# Reshaping a minibinder against a Halobacillus acetyltransferase

The target was a putative acetyltransferase from Halobacillus, possibly a single domain of the full protein. Its binding site spanned strands, loops and part of a helix, mixing nonpolar side chains with charged ones.

Target sequence: MVWSIERLQNEDLSHVVRMVKTSILNISPRFYTQEQLIAWAEGVKNHPHFHERFLNAYALVAKDTSNNIIGFASLVGPHIDFLYVASERQGEGVATQMLYLLEEQAMKEGVKVLTTEASAVARPFFQKREYAIKKEQVKWIRGISIKNVQMFKKVHK

Starting design, an 84-residue helical minibinder: SEKLREEAIAELKELYEIADKYHKAGIDDSGLLDIIKKKLKPIIKFLFKNLGKIRNYFLWRAEYSETSEDLVDLLDTVILNAED

The binder's third helix lay against the target's Val76 to His79 stretch, Glu109 and Val111. Its fourth helix reached from target Lys112 and Val113 to Lys134, Lys135 and Gln150. All structures and outcomes here were computed, and none was confirmed by experiment.

## Lys53Pro/Trp60Asp/Tyr64Gly/Asp76Glu

Binder Lys53 and Asp76 formed salt bridges with target Glu109 and Lys134, respectively, while Trp60 and Tyr64 grazed target His49. Predicted affinity was essentially unchanged, and the starting design remained the running best.

Pro53 still touched Glu109 without the charge pairing, and Glu76 kept its bridge. Positions 60 and 64 made no stable contact, binder Tyr57 left target Gly77, and binder Thr77 lost a hydrogen bond to Lys134. The Lys53 bridge and the two replaced aromatics therefore seemed dispensable.

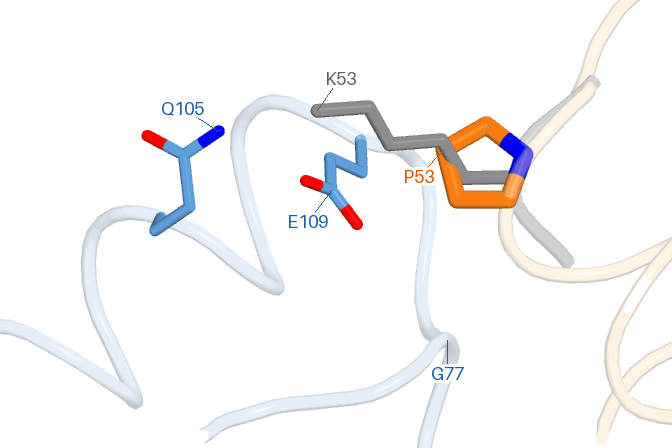
Lys53Pro near target Gly77, Gln105 and Glu109, with the old side chain gray, the new one orange and target residues blue. Only one of the repeated predictions is pictured each time, with dashes for its possible hydrogen bonds; the text goes by what most predictions agree on, which may be fewer bonds.

## Asn50Lys/Leu80Asp/Asn81Tyr/Asp84Asn

Binder Leu80 and Asn81 rested on target Val113, and Asn81 hydrogen-bonded to the backbone of Lys112 and Val113. Binder Asp84 skimmed the same region, while Asn50 had no lasting partner. The combination was computed to be highly unfavorable.

No reliable binding arrangement emerged. Placing a charge beside a valine, or replacing the amide that held the target backbone, could explain this.

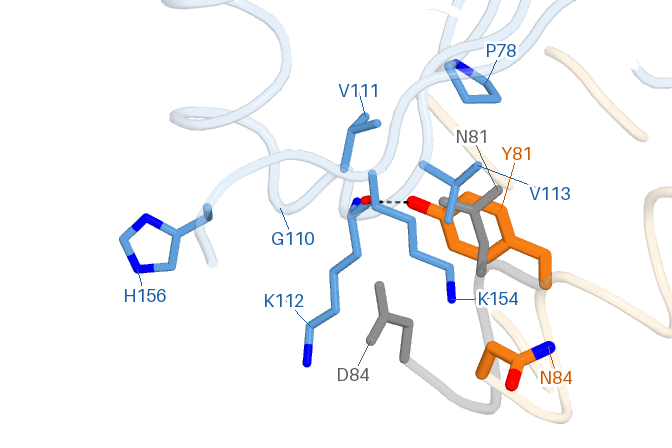
Asn81Tyr and Asp84Asn with target Lys112, Val113 and Lys154.

## Leu51Met/Tyr57Ile/Trp60His/Asn81Asp

Binder Tyr57 lay across target Val76, Gly77, Pro78 and His79. It changed along with the backbone-bonding Asn81 and the peripheral Leu51 and Trp60. Predicted affinity was far lower.

The binder could not be placed with confidence. Isoleucine lacks tyrosine's broad face, and aspartate lacks asparagine's side-chain hydrogen-bond donor, so either may have been responsible.

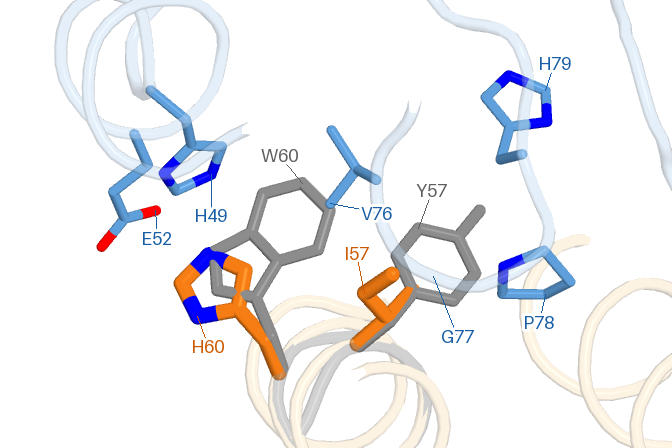
Tyr57Ile and Trp60His overlaid on the earlier pose, with target His49, Val76, Pro78 and His79.

## Thr77Val/Leu80Ala

In the binder's fourth helix, Thr77 hydrogen-bonded to target Lys134 and Leu80 leaned on target Val113. The pair of substitutions was expected to help, and this variant became the running best.

Val77 now sat against target Thr115, while Ala80 still reached Val113. Valine swaps threonine's hydroxyl for a methyl, and alanine is small and favors helices, so the helix may have fitted the strands more snugly. Neither substitution was tested alone.

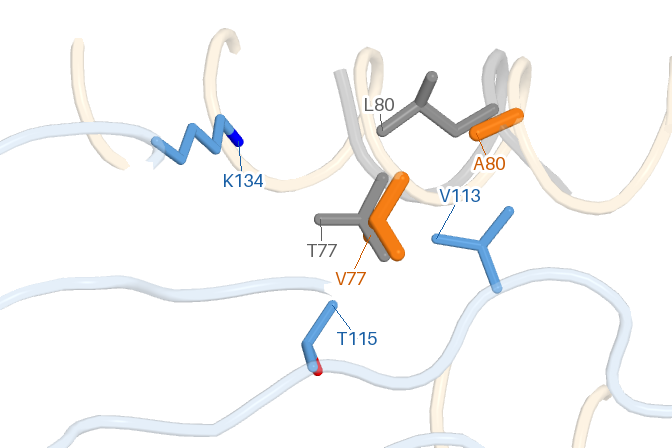
Thr77Val and Leu80Ala with target Val113, Thr115 and Lys134.

## Trp60His/Glu69Tyr

In the new running best, Trp60 contacted target His49 and Arg53, and Glu69 paired with target Lys135. Replacing both was expected to hurt badly.

The complex became uncertain. Since Trp60 had been replaced without net cost in the first variant, losing the negative charge opposite Lys135 seemed the likelier cause.

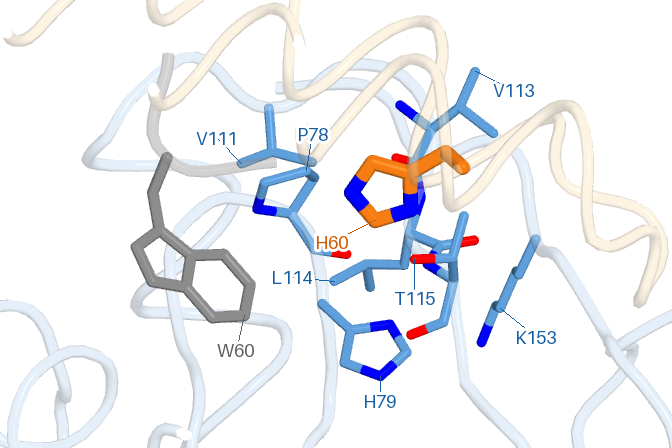
Trp60His overlaid on the earlier pose, with target Pro78, His79 and Val113.

## Leu51Pro/Tyr57Leu

Binder Leu51 brushed target Glu109 and Gly110 from a loop, while Tyr57 covered target Val76, Pro78 and His79. This variant had much lower predicted affinity.

It found no dependable position. Leucine may have been a poor stand-in for a flat ring, although proline could also have distorted the binder's loop.

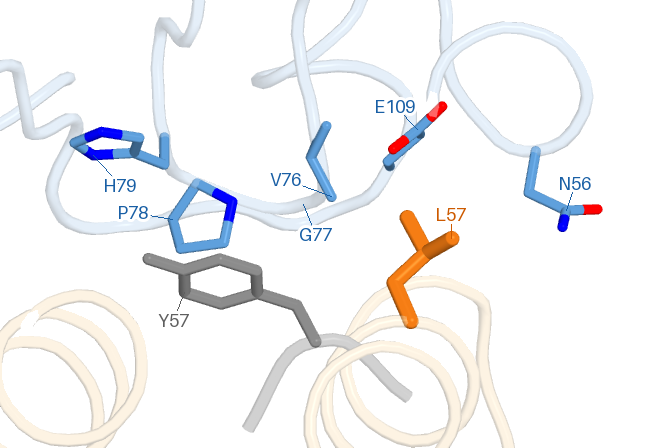
Tyr57Leu with target Val76, Gly77, Pro78 and His79.

## Lys53Asn/Phe58Asn/Tyr64His/Asp84Glu

These binder positions touched target Glu109, Pro78, His49 and Lys112, respectively. Together, the substitutions were computed to be strongly unfavorable.

No trustworthy contacts could be assigned. Phe58Asn was a plausible culprit, since it replaced an aromatic ring against proline with a small polar group, and positions 53 and 64 had tolerated change before.

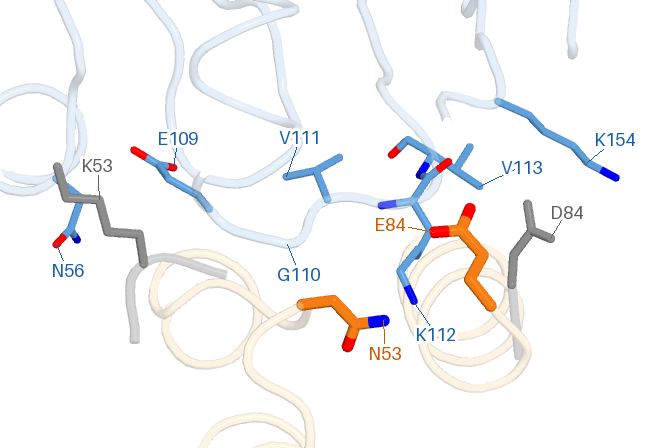
Asp84Glu and Lys53Asn overlaid on the earlier pose, with target Glu109, Lys112 and Lys154.

## Lys53Leu/Ile54Ala/Asn56Tyr/Glu69Lys

Binder Lys53 and Glu69 bridged to target Glu109 and Lys135, Ile54 nestled against target Gly110 and Val111, and Asn56 only just reached the target's own Asn56. Predicted affinity came out far lower.

The binding mode was unresolved. Lysine at position 69 would probably repel Lys135, and alanine at 54 may have left a gap in the nonpolar packing.

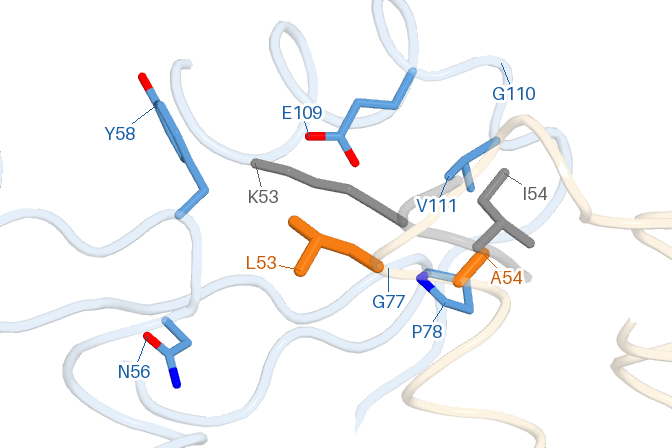
Lys53Leu and Ile54Ala with target Glu109, Gly110 and Val111.

## Lys53Asn/Asp76Trp/Asn81Phe

Large aromatics replaced binder Asp76, the partner of target Lys134, and Asn81, which bonded to the target backbone. Lys53, opposite target Glu109, became asparagine. The set was expected to hurt severely.

No convincing complex formed. Neither ring could reproduce the polar interactions it displaced, and their bulk may have crowded the strands.

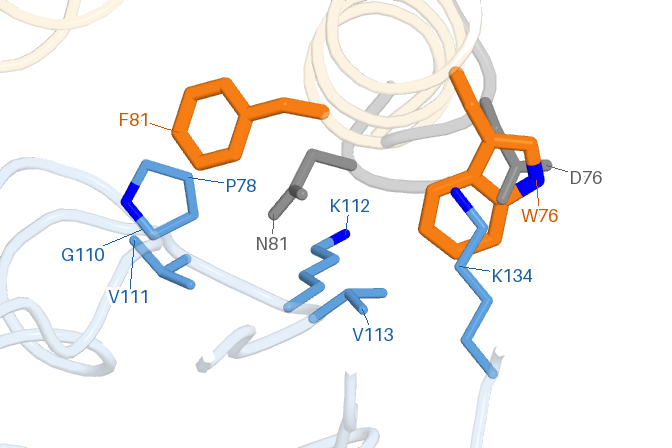
Asn81Phe and Asp76Trp with target Lys112, Val113 and Lys134.

## Ala80Ser/Asn81Arg

Binder Ala80 and Asn81 both sat on target Val113, with Asn81 also bonding to the backbone there. Their replacement was computed to be very unfavorable.

The binder's placement was again doubtful. Arginine can donate hydrogen bonds but was probably too long to mimic asparagine, and serine added polarity at a nonpolar contact.

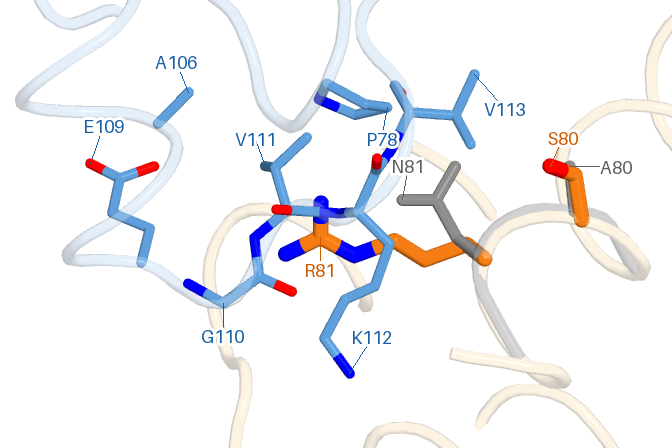
Asn81Arg and Ala80Ser overlaid on the earlier pose, with target Val111, Lys112 and Val113.

## Ile44Val/Glu66Thr/Asp84Asn

Binder Ile44, in the second helix, and Glu66, in a loop, had no consistent target contact. The terminal Asp84 lay against target Lys112. Predicted affinity was higher, and all three substitutions were carried forward.

Val44 and Thr66 stayed off the interface, and Asn84 only grazed Lys112. The contacts did not explain the gain.

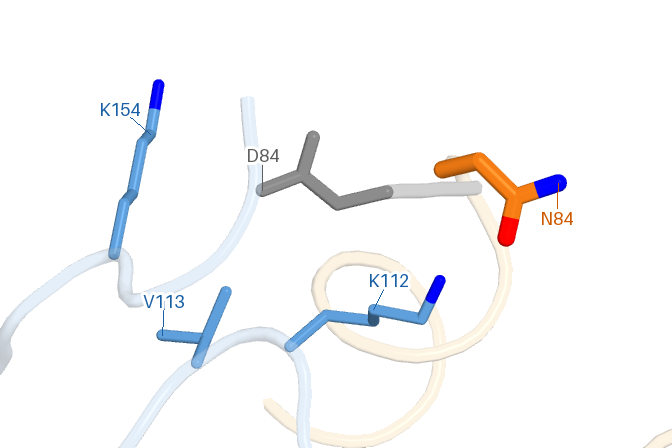
Asp84Asn with target Lys112, Val113 and Lys154.

## Lys53Leu/Tyr57Arg/Glu69Gly/Asn84Glu

This variant replaced the binder's salt-bridge partners for target Glu109 and Lys135, its ring over target Pro78, and its last residue near target Lys112. Predicted affinity was much lower.

No clear docking geometry appeared. Removing both the ring and the Glu69 charge probably weakened the hold of both contacting helices.

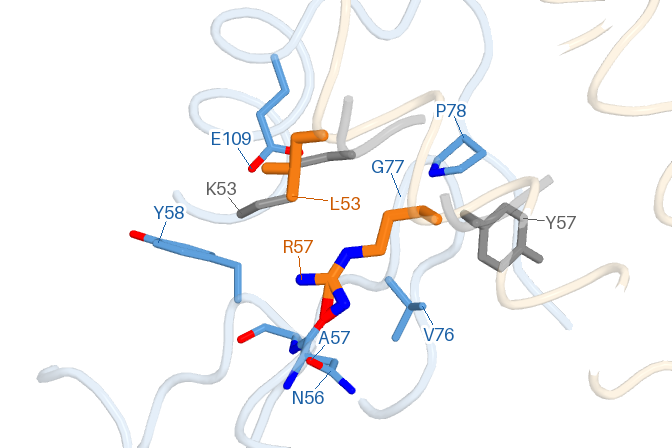
Tyr57Arg and Lys53Leu with target Val76, Pro78 and Glu109.

## Tyr57Lys/Asn84Phe

Binder Tyr57 spanned target Val76 to His79, whereas Asn84 made only glancing contact with target Lys112. This pair was expected to hurt greatly.

The modelled interface was unreliable. A flexible, charged lysine likely suited the Val76 and Pro78 surface poorly, though a cost from Phe84 could not be excluded.

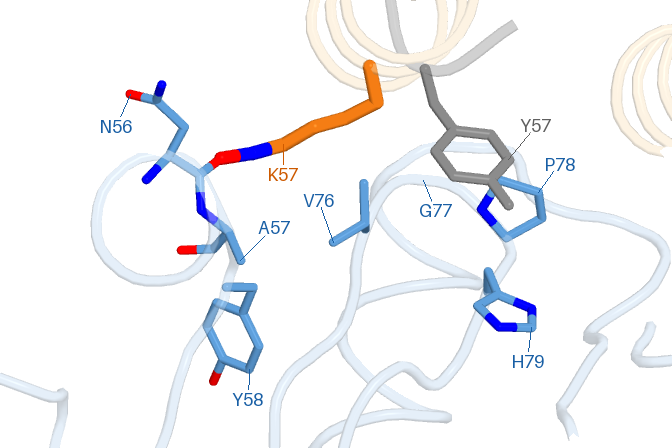
Tyr57Lys with target Val76, Gly77, Pro78 and His79.

## Lys45Asn/Leu51His/Gly52Pro/Asp76Glu

Binder Lys45 and Gly52 lacked stable target contacts, Leu51 skimmed target Glu109 and Gly110, and Asp76 paired with target Lys134. The combination was computed to be favorable and became the running best.

His51 gained a hydrogen bond to the Glu109 backbone, and Glu76 preserved the salt bridge. Asn45 and Pro52 had no regular partners. The new bond may have contributed, as might proline stiffening the start of the third helix, but neither effect was isolated.

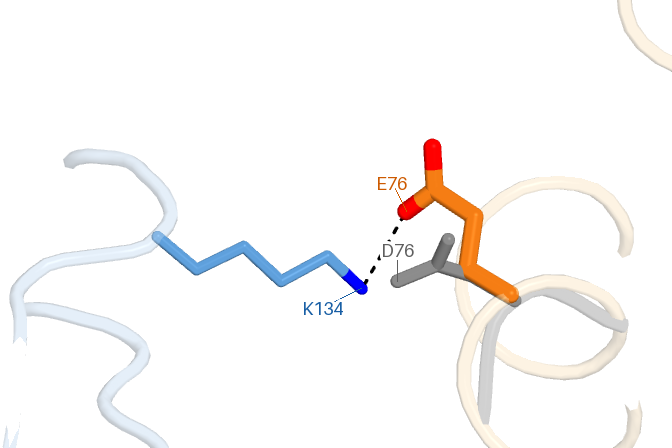
Asp76Glu with target Lys134.

## Tyr57Phe/Glu69Lys/Asp73Ala

Binder Glu69 and Asp73 both paired with target Lys135, and Asp73 also hydrogen-bonded to target Gln150. Tyr57 covered target Val76, Pro78 and His79. With all three changed, predicted affinity was far lower.

Phe57 lay on Val76, Gly77 and Pro78 but missed His79, while Lys69 and Ala73 disengaged. Binder Ile54 and Val77 gained contact with Pro78, but His51 lost its hydrogen bond, and Tyr64 and Glu76 lost packing against target His49 and Lys134. Dismantling the acidic pair was the likeliest cause, although the missing tyrosine hydroxyl may also have mattered.

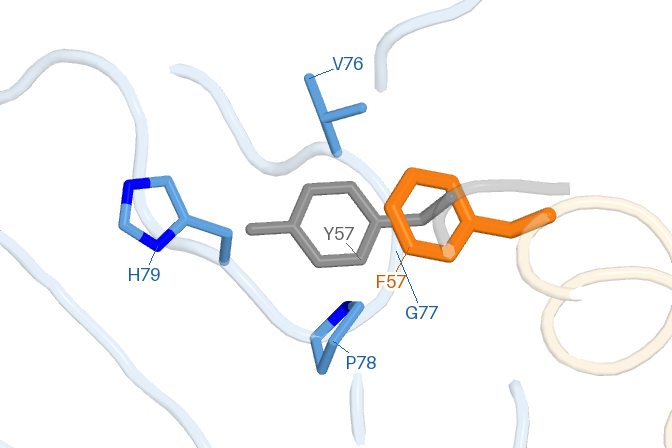
Tyr57Phe with target Val76, Gly77, Pro78 and His79.

## Lys53Arg/Tyr57Glu

Binder Lys53 bridged to target Glu109, one helical turn from Tyr57 on the target's Pro78 patch. These substitutions were computed to be strongly unfavorable.

Arg53 kept the bridge, and Glu57 formed another with the target's Arg53. Glu57 touched Val76 and Gly77 but not Pro78 or His79. Elsewhere, binder His51, Trp60 and Val77 gained contacts, while Ile54 and Tyr64 lost some. The added charge pair apparently could not compensate for the aromatic packing.

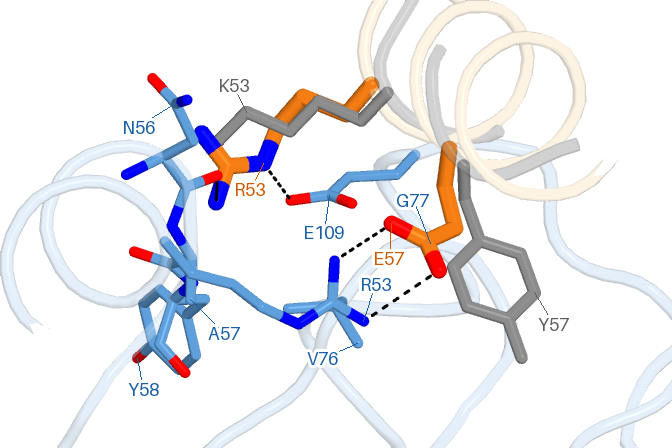
Tyr57Glu and Lys53Arg with target Arg53, Val76, Gly77 and Glu109.

## The final design

The overall best combined Thr77Val/Leu80Ala, Ile44Val/Glu66Thr/Asp84Asn and Lys45Asn/Leu51His/Gly52Pro/Asp76Glu. Its predicted affinity was far higher than the starting design's, and its interface was modelled with confidence.

Final sequence: SEKLREEAIAELKELYEIADKYHKAGIDDSGLLDIIKKKLKPIVNFLFKNHPKIRNYFLWRAEYSTTSEDLVDLLEVVIANAEN

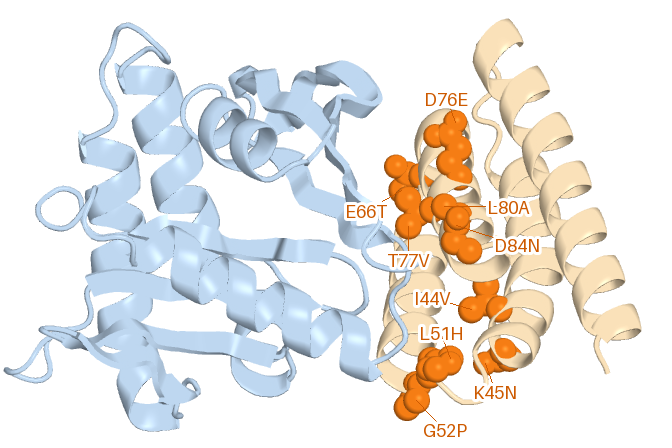
The final complex, with the target pale blue, the binder pale orange and side chains that differ from the start as orange spheres.

## What this target wants from a binder

On the binder's third helix, the predictions favored tyrosine at 57 over target Val76, Pro78 and His79, supported by nonpolar Ile54 and Phe58. Nearby, His51 offered a hydrogen bond to the target's Glu109 backbone.

On the fourth helix, they favored acids at 69 and 73 for target Lys135, and either aspartate or glutamate at 76 for target Lys134. Compact nonpolar residues at 77 and 80 suited target Thr115 and Val113, while asparagine at 81 matched the backbone of target Lys112 and Val113.

Every variant that replaced binder Tyr57, Glu69 or Asn81 had far lower predicted affinity, though each carried other substitutions too. The predictions thus argued against trading the ring at 57 for an aliphatic or charged chain, removing or reversing the charge facing Lys135, and putting bulk or charge at 81.